The target is an archaeal VapC9 PIN-like domain-containing protein, possibly a single domain of it.

Target sequence: MKKKKVILDTNFLLIPGQFKIDIFTQIENLVKEPIVLCIINKSIKELNQLAVVGKEKDRFAAKLALVLIRQKNLKTLNSFATKRSVDDIIVRKADNNTYVATQDKALRKRLREKKAKIIGMRQKKYLVII

The binder is a minibinder of 88 residues, starting as: EDTLERLVRAIREAKRSGASEEELARRLLPLVREYLREAREQAAEEGAGEEDVQEALQAFMILLKLVYEEVYGEDKTEVLERVKELAQ

The predicted pose of the binder on its target:
Amino acid sequence: MKKKKVILDTNFLLIPGQFKIDIFTQIENLVKEPIVLCIINKSIKELNQLAVVGKEKDRFAAKLALVLIRQKNLKTLNSFATKRSVDDIIVRKADNNTYVATQDKALRKRLREKKAKIIGMRQKKYLVII
Amino acid sequence: EDTLERLVRAIREAKRSGASEEELARRLLPLVREYLREAREQAAEEGAGEEDVQEALQAFMILLKLVYEEVYGEDKTEVLERVKELAQ
Repeated sequence: MKKKKVILDTNFLLIPGQFKIDIFTQIENLVKEPIVLCIINKSIKELNQLAVVGKEKDRFAAKLALVLIRQKNLKTLNSFATKRSVDDIIVRKADNNTYVATQDKALRKRLREKKAKIIGMRQKKYLVII
Repeated sequence: EDTLERLVRAIREAKRSGASEEELARRLLPLVREYLREAREQAAEEGAGEEDVQEALQAFMILLKLVYEEVYGEDKTEVLERVKELAQ
């Protein structure tokens, strides 16, 4: 049986550094089936740029996100449509076997059309399936 | 087992065995070449070209450098840049 994909958008990966939340443990507890945590390859480049160019707090959160990608063994989903945004790439990869972790309301609307499940953060404290 | 997992294992094994930078490069090179072969195949399926493959390689190398720093505890990634160049 195929594991479900949980794709985290770039900004969702900043949450551990911004709010001191272990999003990975919460996702594992929240989704009661076998999952693979995933990111888009372009998100890695966005985080790397933010770690260098962003404001100090954002640089720290981005550097932590990069470390967590490795420590939590996130699977990189490659996309070679390099002119597309990460959001567009996520929508193209999403289906009814996909969870997407995002706070972005516009992305969430597009994901519902793909019948993907959405993970969000409430009260800057805990994750829910929406 | 995907190619990144194999590269992580190779780096950890090189550290454990005390391999030189040259030996590490020799162990990593075929794996990075395999990544590039797979990336070019997938890019072709998406109608993408070599510029797109190079963008994906940059993301891949960022992760590989983080693994190296995690294992060796130091920011000494020149061997990884050499491997990237030789693999192409």

The target's site runs from a helical surface (N41, I44, K45, N48, L66, V67, I69, R70) to a loop carrying N78, F80, T82 and K83. At the start, the binder's third helix lies across the helical surface, while its second and third helices flank target F80.

Computation, not measurement, supplies every structure here and decides whether a change strengthens binding, weakens it or leaves it alone. Each step applies swaps to the incumbent, the best design so far, and is compared with it. Swaps always name binder residues.

Q: What do E46H and L66T do to the starting design?

A: The variant is predicted to bind much more weakly. Binder E46 had hydrogen-bonded to the backbone of target F80, and binder L66 had rested against the target's own L66. Both contacts are at stake, but the variant cannot be placed reliably, so the cause stays open.

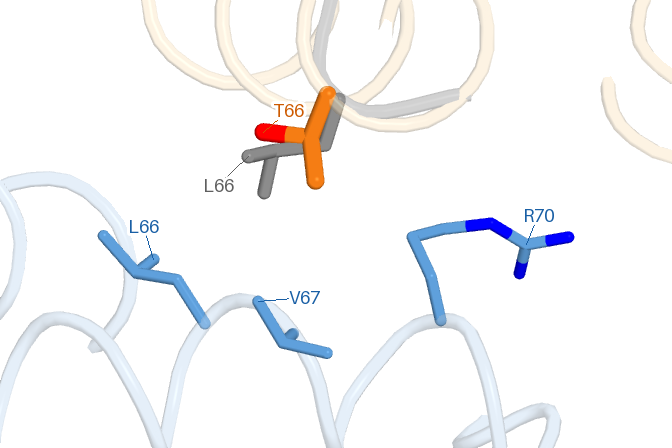
L66T is overlaid on the earlier pose near target L66, V67 and R70, with the old side chain gray, the new one orange and target residues blue. Here and below, any dashes link polar atoms that lie close in one sampled model; the text counts only contacts that most of the models share.

Q: How about D52R with E55Q?

A: Predicted binding is weaker. Binder D52 had hydrogen-bonded to target T82, and binder E55 had formed a salt bridge with target K45. No dependable pose emerges, though removing acids and adding arginine plausibly suits this lysine-bearing surface poorly.

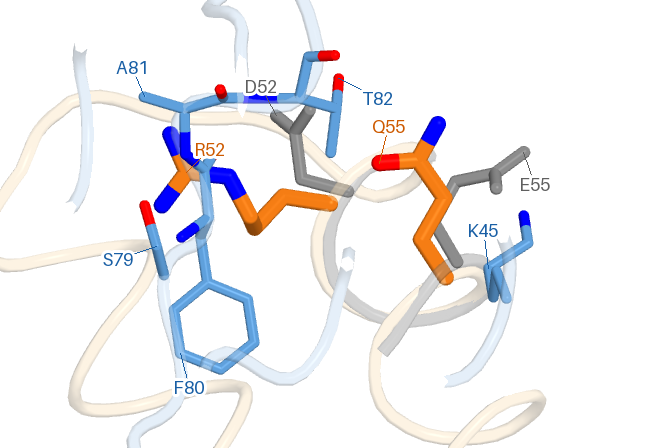
D52R and E55Q are overlaid on the earlier pose beside target K45, F80 and T82.

Q: What follows from L4H and I62L?

A: The design is expected to bind far more weakly. Binder L4 had no steady target contact, whereas I62 sat against target I44, K45 and N48. Leucine's different branching may fit there badly, or histidine may disturb the binder's first helix; the pose is too uncertain to tell.

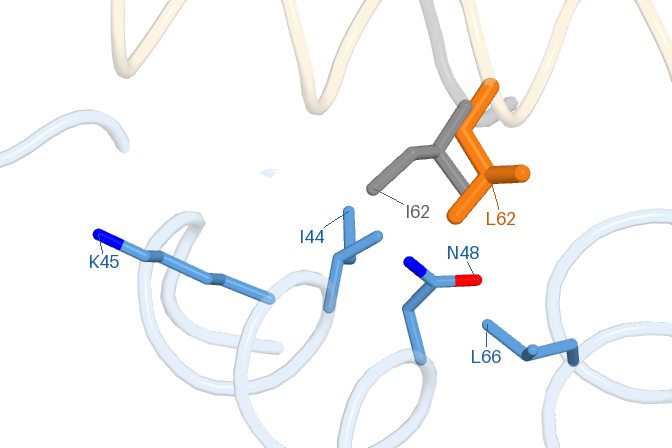
I62L is shown with target I44, K45, N48 and L66.

Q: How does L4W fare alongside D52M?

A: Much weaker binding is predicted, with no trustworthy pose. Methionine cannot reproduce binder D52's side-chain hydrogen bond to target T82, which may matter, although the bulky tryptophan could also contribute.

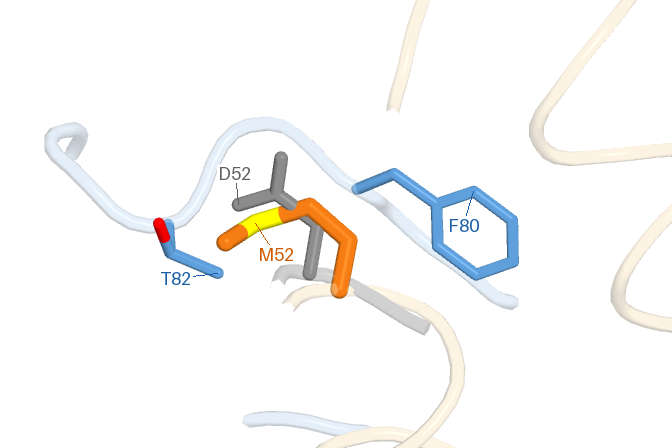
D52M appears beside target F80 and T82.

Q: What is the effect of Q42M and I62S?

A: Modelled binding becomes far weaker. Binder Q42 had leaned on target F80, and I62 had covered target I44. The new arrangement is unresolved, but small, polar serine would probably leave that hydrophobic residue poorly covered.

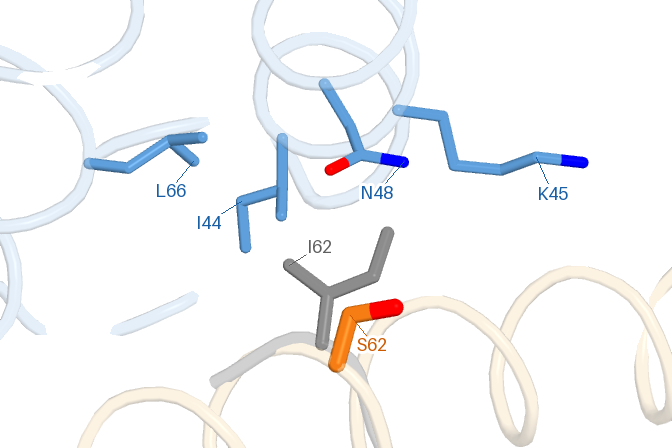
I62S is overlaid on the earlier pose among target I44, K45, N48 and L66.

Q: And if I62S is paired with A39I?

A: This too is predicted to bind much more weakly, without a settled pose. Isoleucine adds bulk where binder A39 met target F80. The shared swap casts suspicion on I62S, though it is never tested alone.

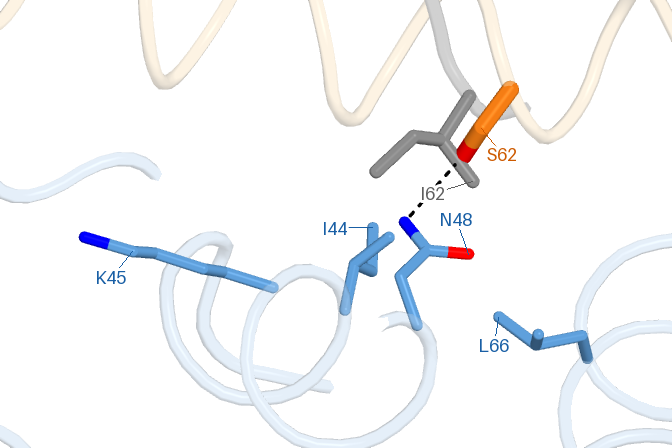
I62S is drawn with target I44, K45, N48 and L66.

Q: Where do A48G and A59L lead?

A: They lead to far weaker predicted binding and an uncertain placement. Glycine removes the methyl group with which binder A48 touched target F80. Binder A59 had nestled against target N41, I44 and K45, where leucine may be too large.

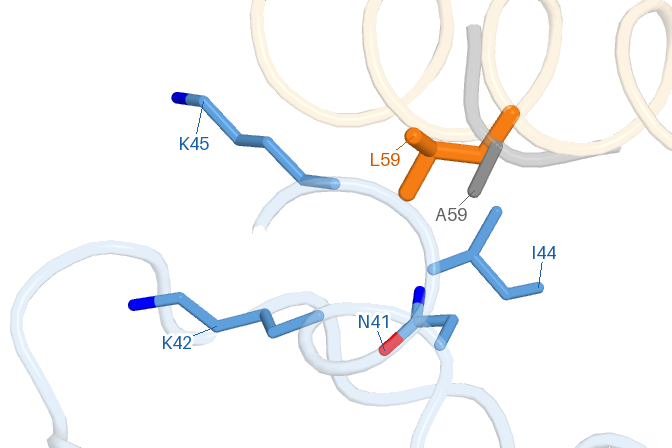
A59L is seen against target N41, K42, I44 and K45.

Q: What comes of V8I with A59V?

A: The variant is computed to bind more weakly. Binder residue 8 only grazes target R70, before and after. Valine at 59 keeps target N41 and I44 but loses K45, as do binder Q58, including its hydrogen bond, and I62. Extra bulk at 59 seems to displace the lysine from its partners.

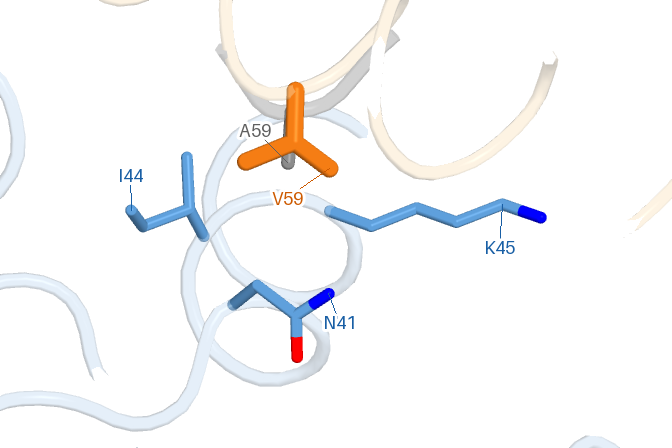
A59V is shown beside target N41, I44 and K45.

Q: How do I62L and L63M perform together?

A: The prediction is weaker binding. Methionine at 63 retains target I44 and I69 and also reaches R70. Leucine at 62 keeps target I44 and N48 but lets go of K45, and binder Q58 loses its hydrogen bond to that lysine. The losses around K45 may outweigh the added reach.

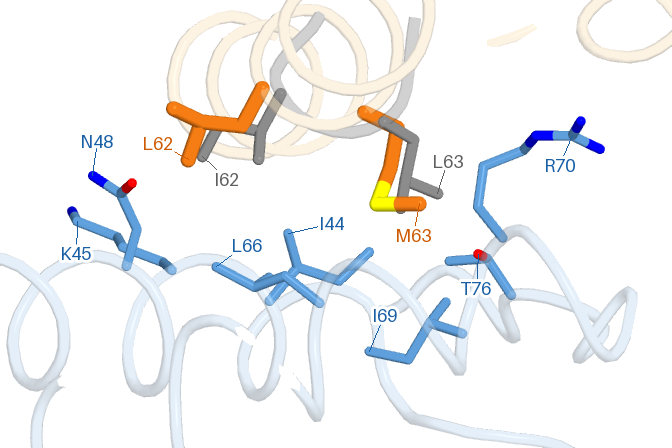
I62L and L63M are drawn with target I44, K45, N48, L66, I69 and R70.

Q: What happens with V8E and L66V?

A: The design is predicted to bind much more tightly and becomes the incumbent, carrying both swaps forward. Glutamate at 8 turns a glancing contact with target R70 into a salt bridge. Valine at 66 touches target V67 as well as L66. Binder D52 gains a hydrogen bond to the backbone of target T82, while binder A56 loses its packing with F80. Charge pairing and a snugger hydrophobic fit are both plausible causes.

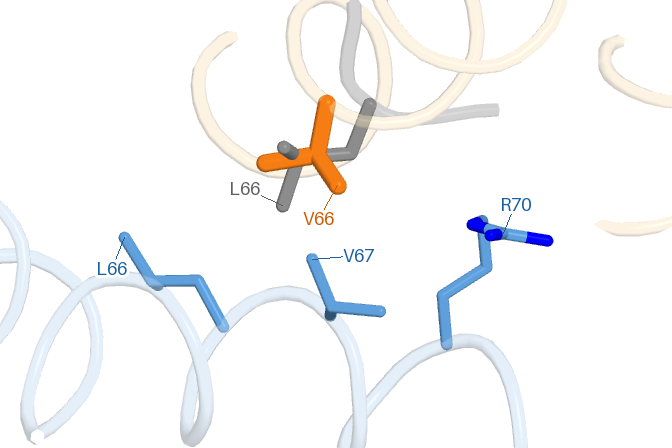
L66V is shown facing target L66, V67 and R70.

Q: What do L63T and K65F do to this incumbent?

A: Binding is expected to be far weaker, and no reliable pose is found. Binder L63 had lain against target I44 and I69, a hydrophobic patch that shorter, polar threonine probably covers less well. Binder K65 had no steady target contact, so phenylalanine's part is unclear.

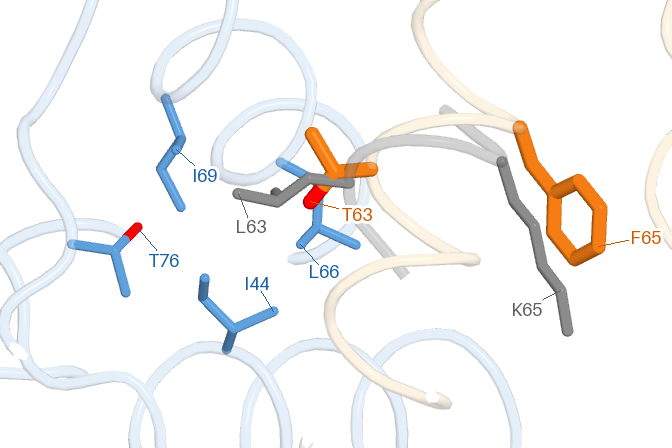
L63T and K65F appear with target I44, L66, I69 and T76.

Q: How does E8W with E55Y compare?

A: It is predicted to bind more weakly. Tryptophan at 8 lies against target R70, and tyrosine at 55 against target K42, K45 and T82, but the salt bridges to R70 and K45 are gone. Binder V66 gains R70, while D52 loses its bond to the T82 backbone. Aromatic packing apparently does not repay the polar losses.

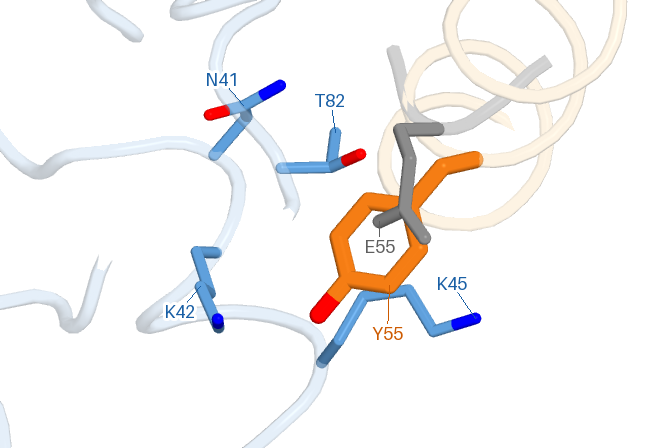
E55Y is drawn among target N41, K42, K45 and T82.

Q: What about E8S and L63Y?

A: Predicted binding is much weaker, and the pose is in doubt. Serine cannot form binder E8's salt bridge with target R70, and tyrosine may be too bulky for the place binder L63 held against target I44 and I69.

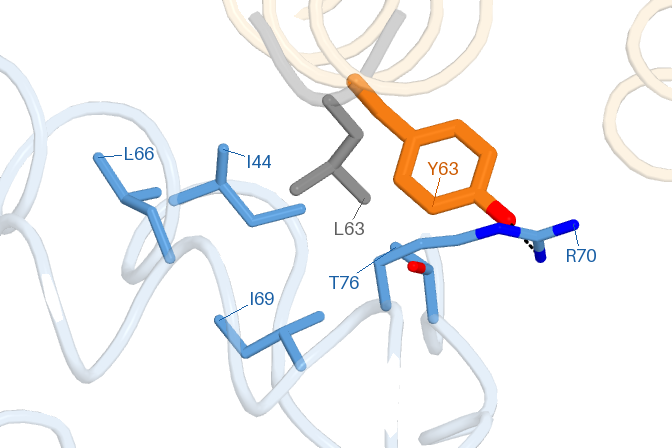
L63Y is shown near target I44, L66, I69 and R70.

Q: What results from E8V and A56V?

A: This variant is modelled to bind more tightly and takes over as incumbent, with residue 8 back to its original valine. Binder A56 had only brushed target N41, N78 and F80; valine sits firmly against N78 and F80, and binder A39 also makes contact with F80. Lost are residue 8's salt bridge to R70, binder E46's packing with F80 and D52's bond to the T82 backbone. Filling space beside F80 is the likely benefit, and an acid at 8 appears dispensable.

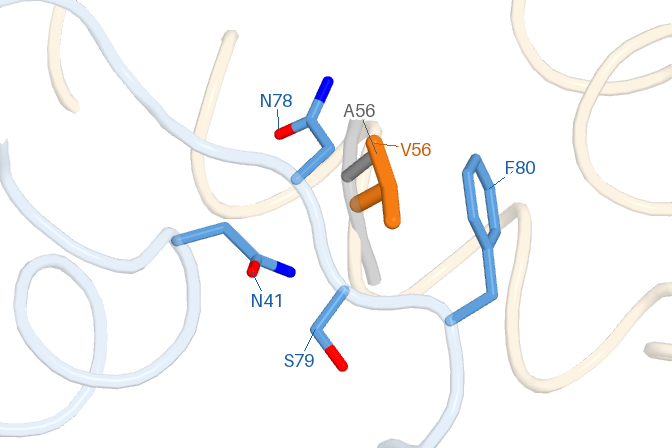
A56V is seen with target N41, N78, S79 and F80.

Q: How do E55R and A59G turn out?

A: Far weaker binding is computed, with no dependable placement. Arginine puts a positive charge where binder E55 paired with target K45, inviting repulsion. Glycine removes the methyl group that met target N41 and I44 and may loosen the helix.

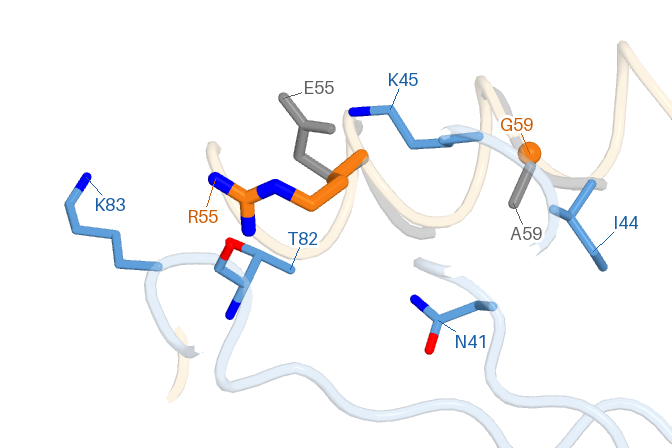
E55R and A59G are overlaid on the earlier pose near target N41, I44, K45, T82 and K83.

Q: What is the outcome of A48E with I62V?

A: The design is predicted to bind much more weakly. Glutamate at 48 still touches target F80. Valine at 62 keeps target I44 and N48 but trades K45 for L66, and binder Q58 stops packing against K45. Poorer support for that lysine may contribute, though these modest shifts do not fully explain so large a drop.

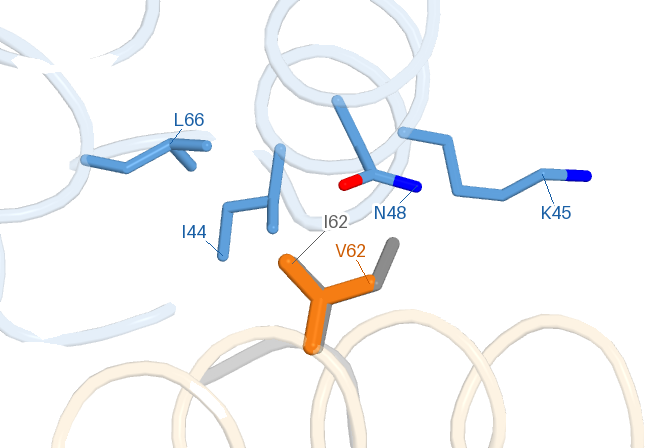
I62V is drawn with target I44, K45, N48 and L66.

Q: What do A39S and V67S bring?

A: Tighter binding is predicted, and both swaps pass into a new incumbent. Serine at 39 touches target F80 as alanine did. Serine at 67 replaces valine's nonpolar contact with target R70 with a hydrogen bond, and binder L63 now reaches R70 too. A hydroxyl partner for the arginine is the more visible explanation, though neither swap is isolated.

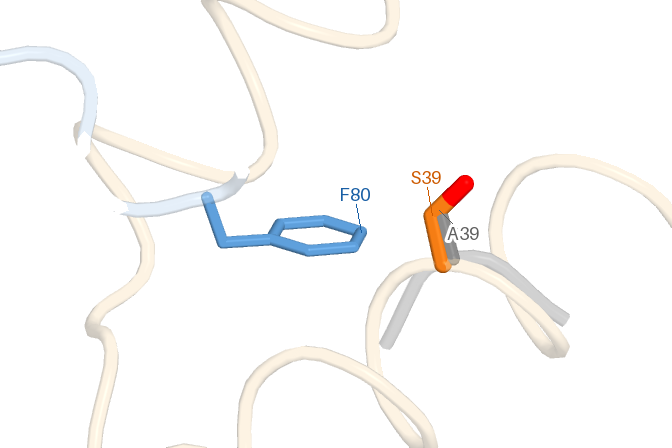
A39S is shown next to target F80.

Q: How does the incumbent respond to D52L and A59M?

A: Its computed binding becomes far weaker. Leucine at 52 still touches target F80 and T82 but cannot hydrogen-bond to T82. Methionine at 59 meets target N41, K42 and K45 while leaving I44. Binder E55 loses its salt bridge to K45, S39 loses F80 and V56 loses N78, suggesting that the added bulk pries at the interface.

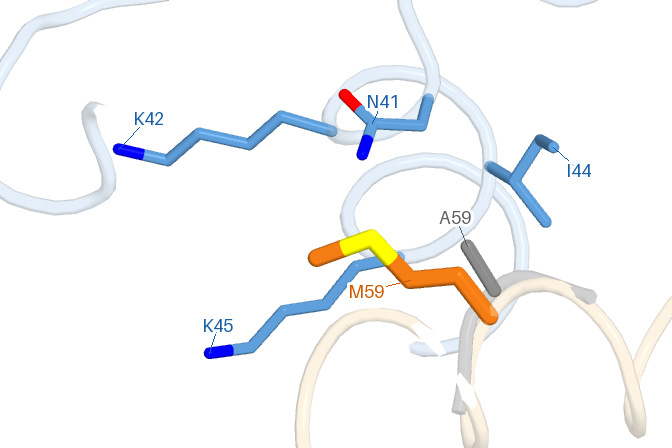
A59M appears among target N41, K42, I44 and K45.

Q: What happens with E5M and E46K?

A: The variant is expected to bind much more weakly and has no clear pose. Methionine removes a salt bridge that binder E5 makes with target R70 in the incumbent. Binder E46 only skimmed target F80, but reversing its charge may also be unwelcome near this basic site.

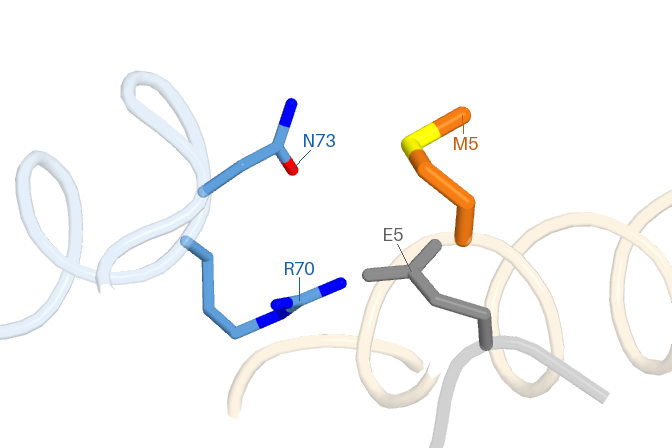
E5M is overlaid on the earlier pose beside target R70 and N73.

The best design overall is the incumbent produced by A39S and V67S. It differs from the start by A39S, A56V, L66V and V67S, and is predicted to bind much more tightly, with a confidently modelled interface.

Final sequence: EDTLERLVRAIREAKRSGASEEELARRLLPLVREYLRESREQAAEEGAGEEDVQEVLQAFMILLKVSYEEVYGEDKTEVLERVKELAQ

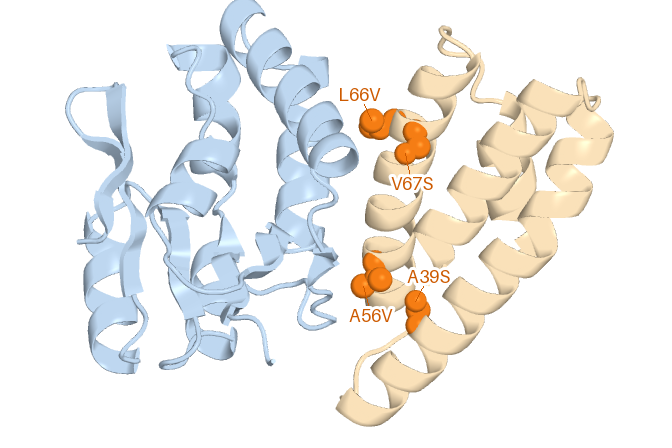
The whole final complex is shown with the target pale blue, the binder pale orange and side chains that differ from the start as orange spheres.

What this target wants must be inferred from paired swaps, but the predictions favor a closely fitted hydrophobic third helix. That means alanine at binder 59 against target N41 and I44, isoleucine at 62 against I44, K45 and N48, leucine at 63 against I44 and I69, and valine at 66 against L66 and V67. Target F80 is best met by valine at binder 56, supported by S39, Q42 and A43.

Around that core, the predictions favor polar partners: binder E55 and Q58 for target K45, D52 for T82, and E5 and S67 for R70. In the final model, binder E51 also pairs with target K83, and Y35 hydrogen-bonds to N78, though neither is varied.

The changes to avoid, going by the predictions, are enlarging or removing the side chain at binder 59, reshaping 62 or 63, replacing the acids at 5, 46, 52 or 55, and anything that strips target K45 of its partners.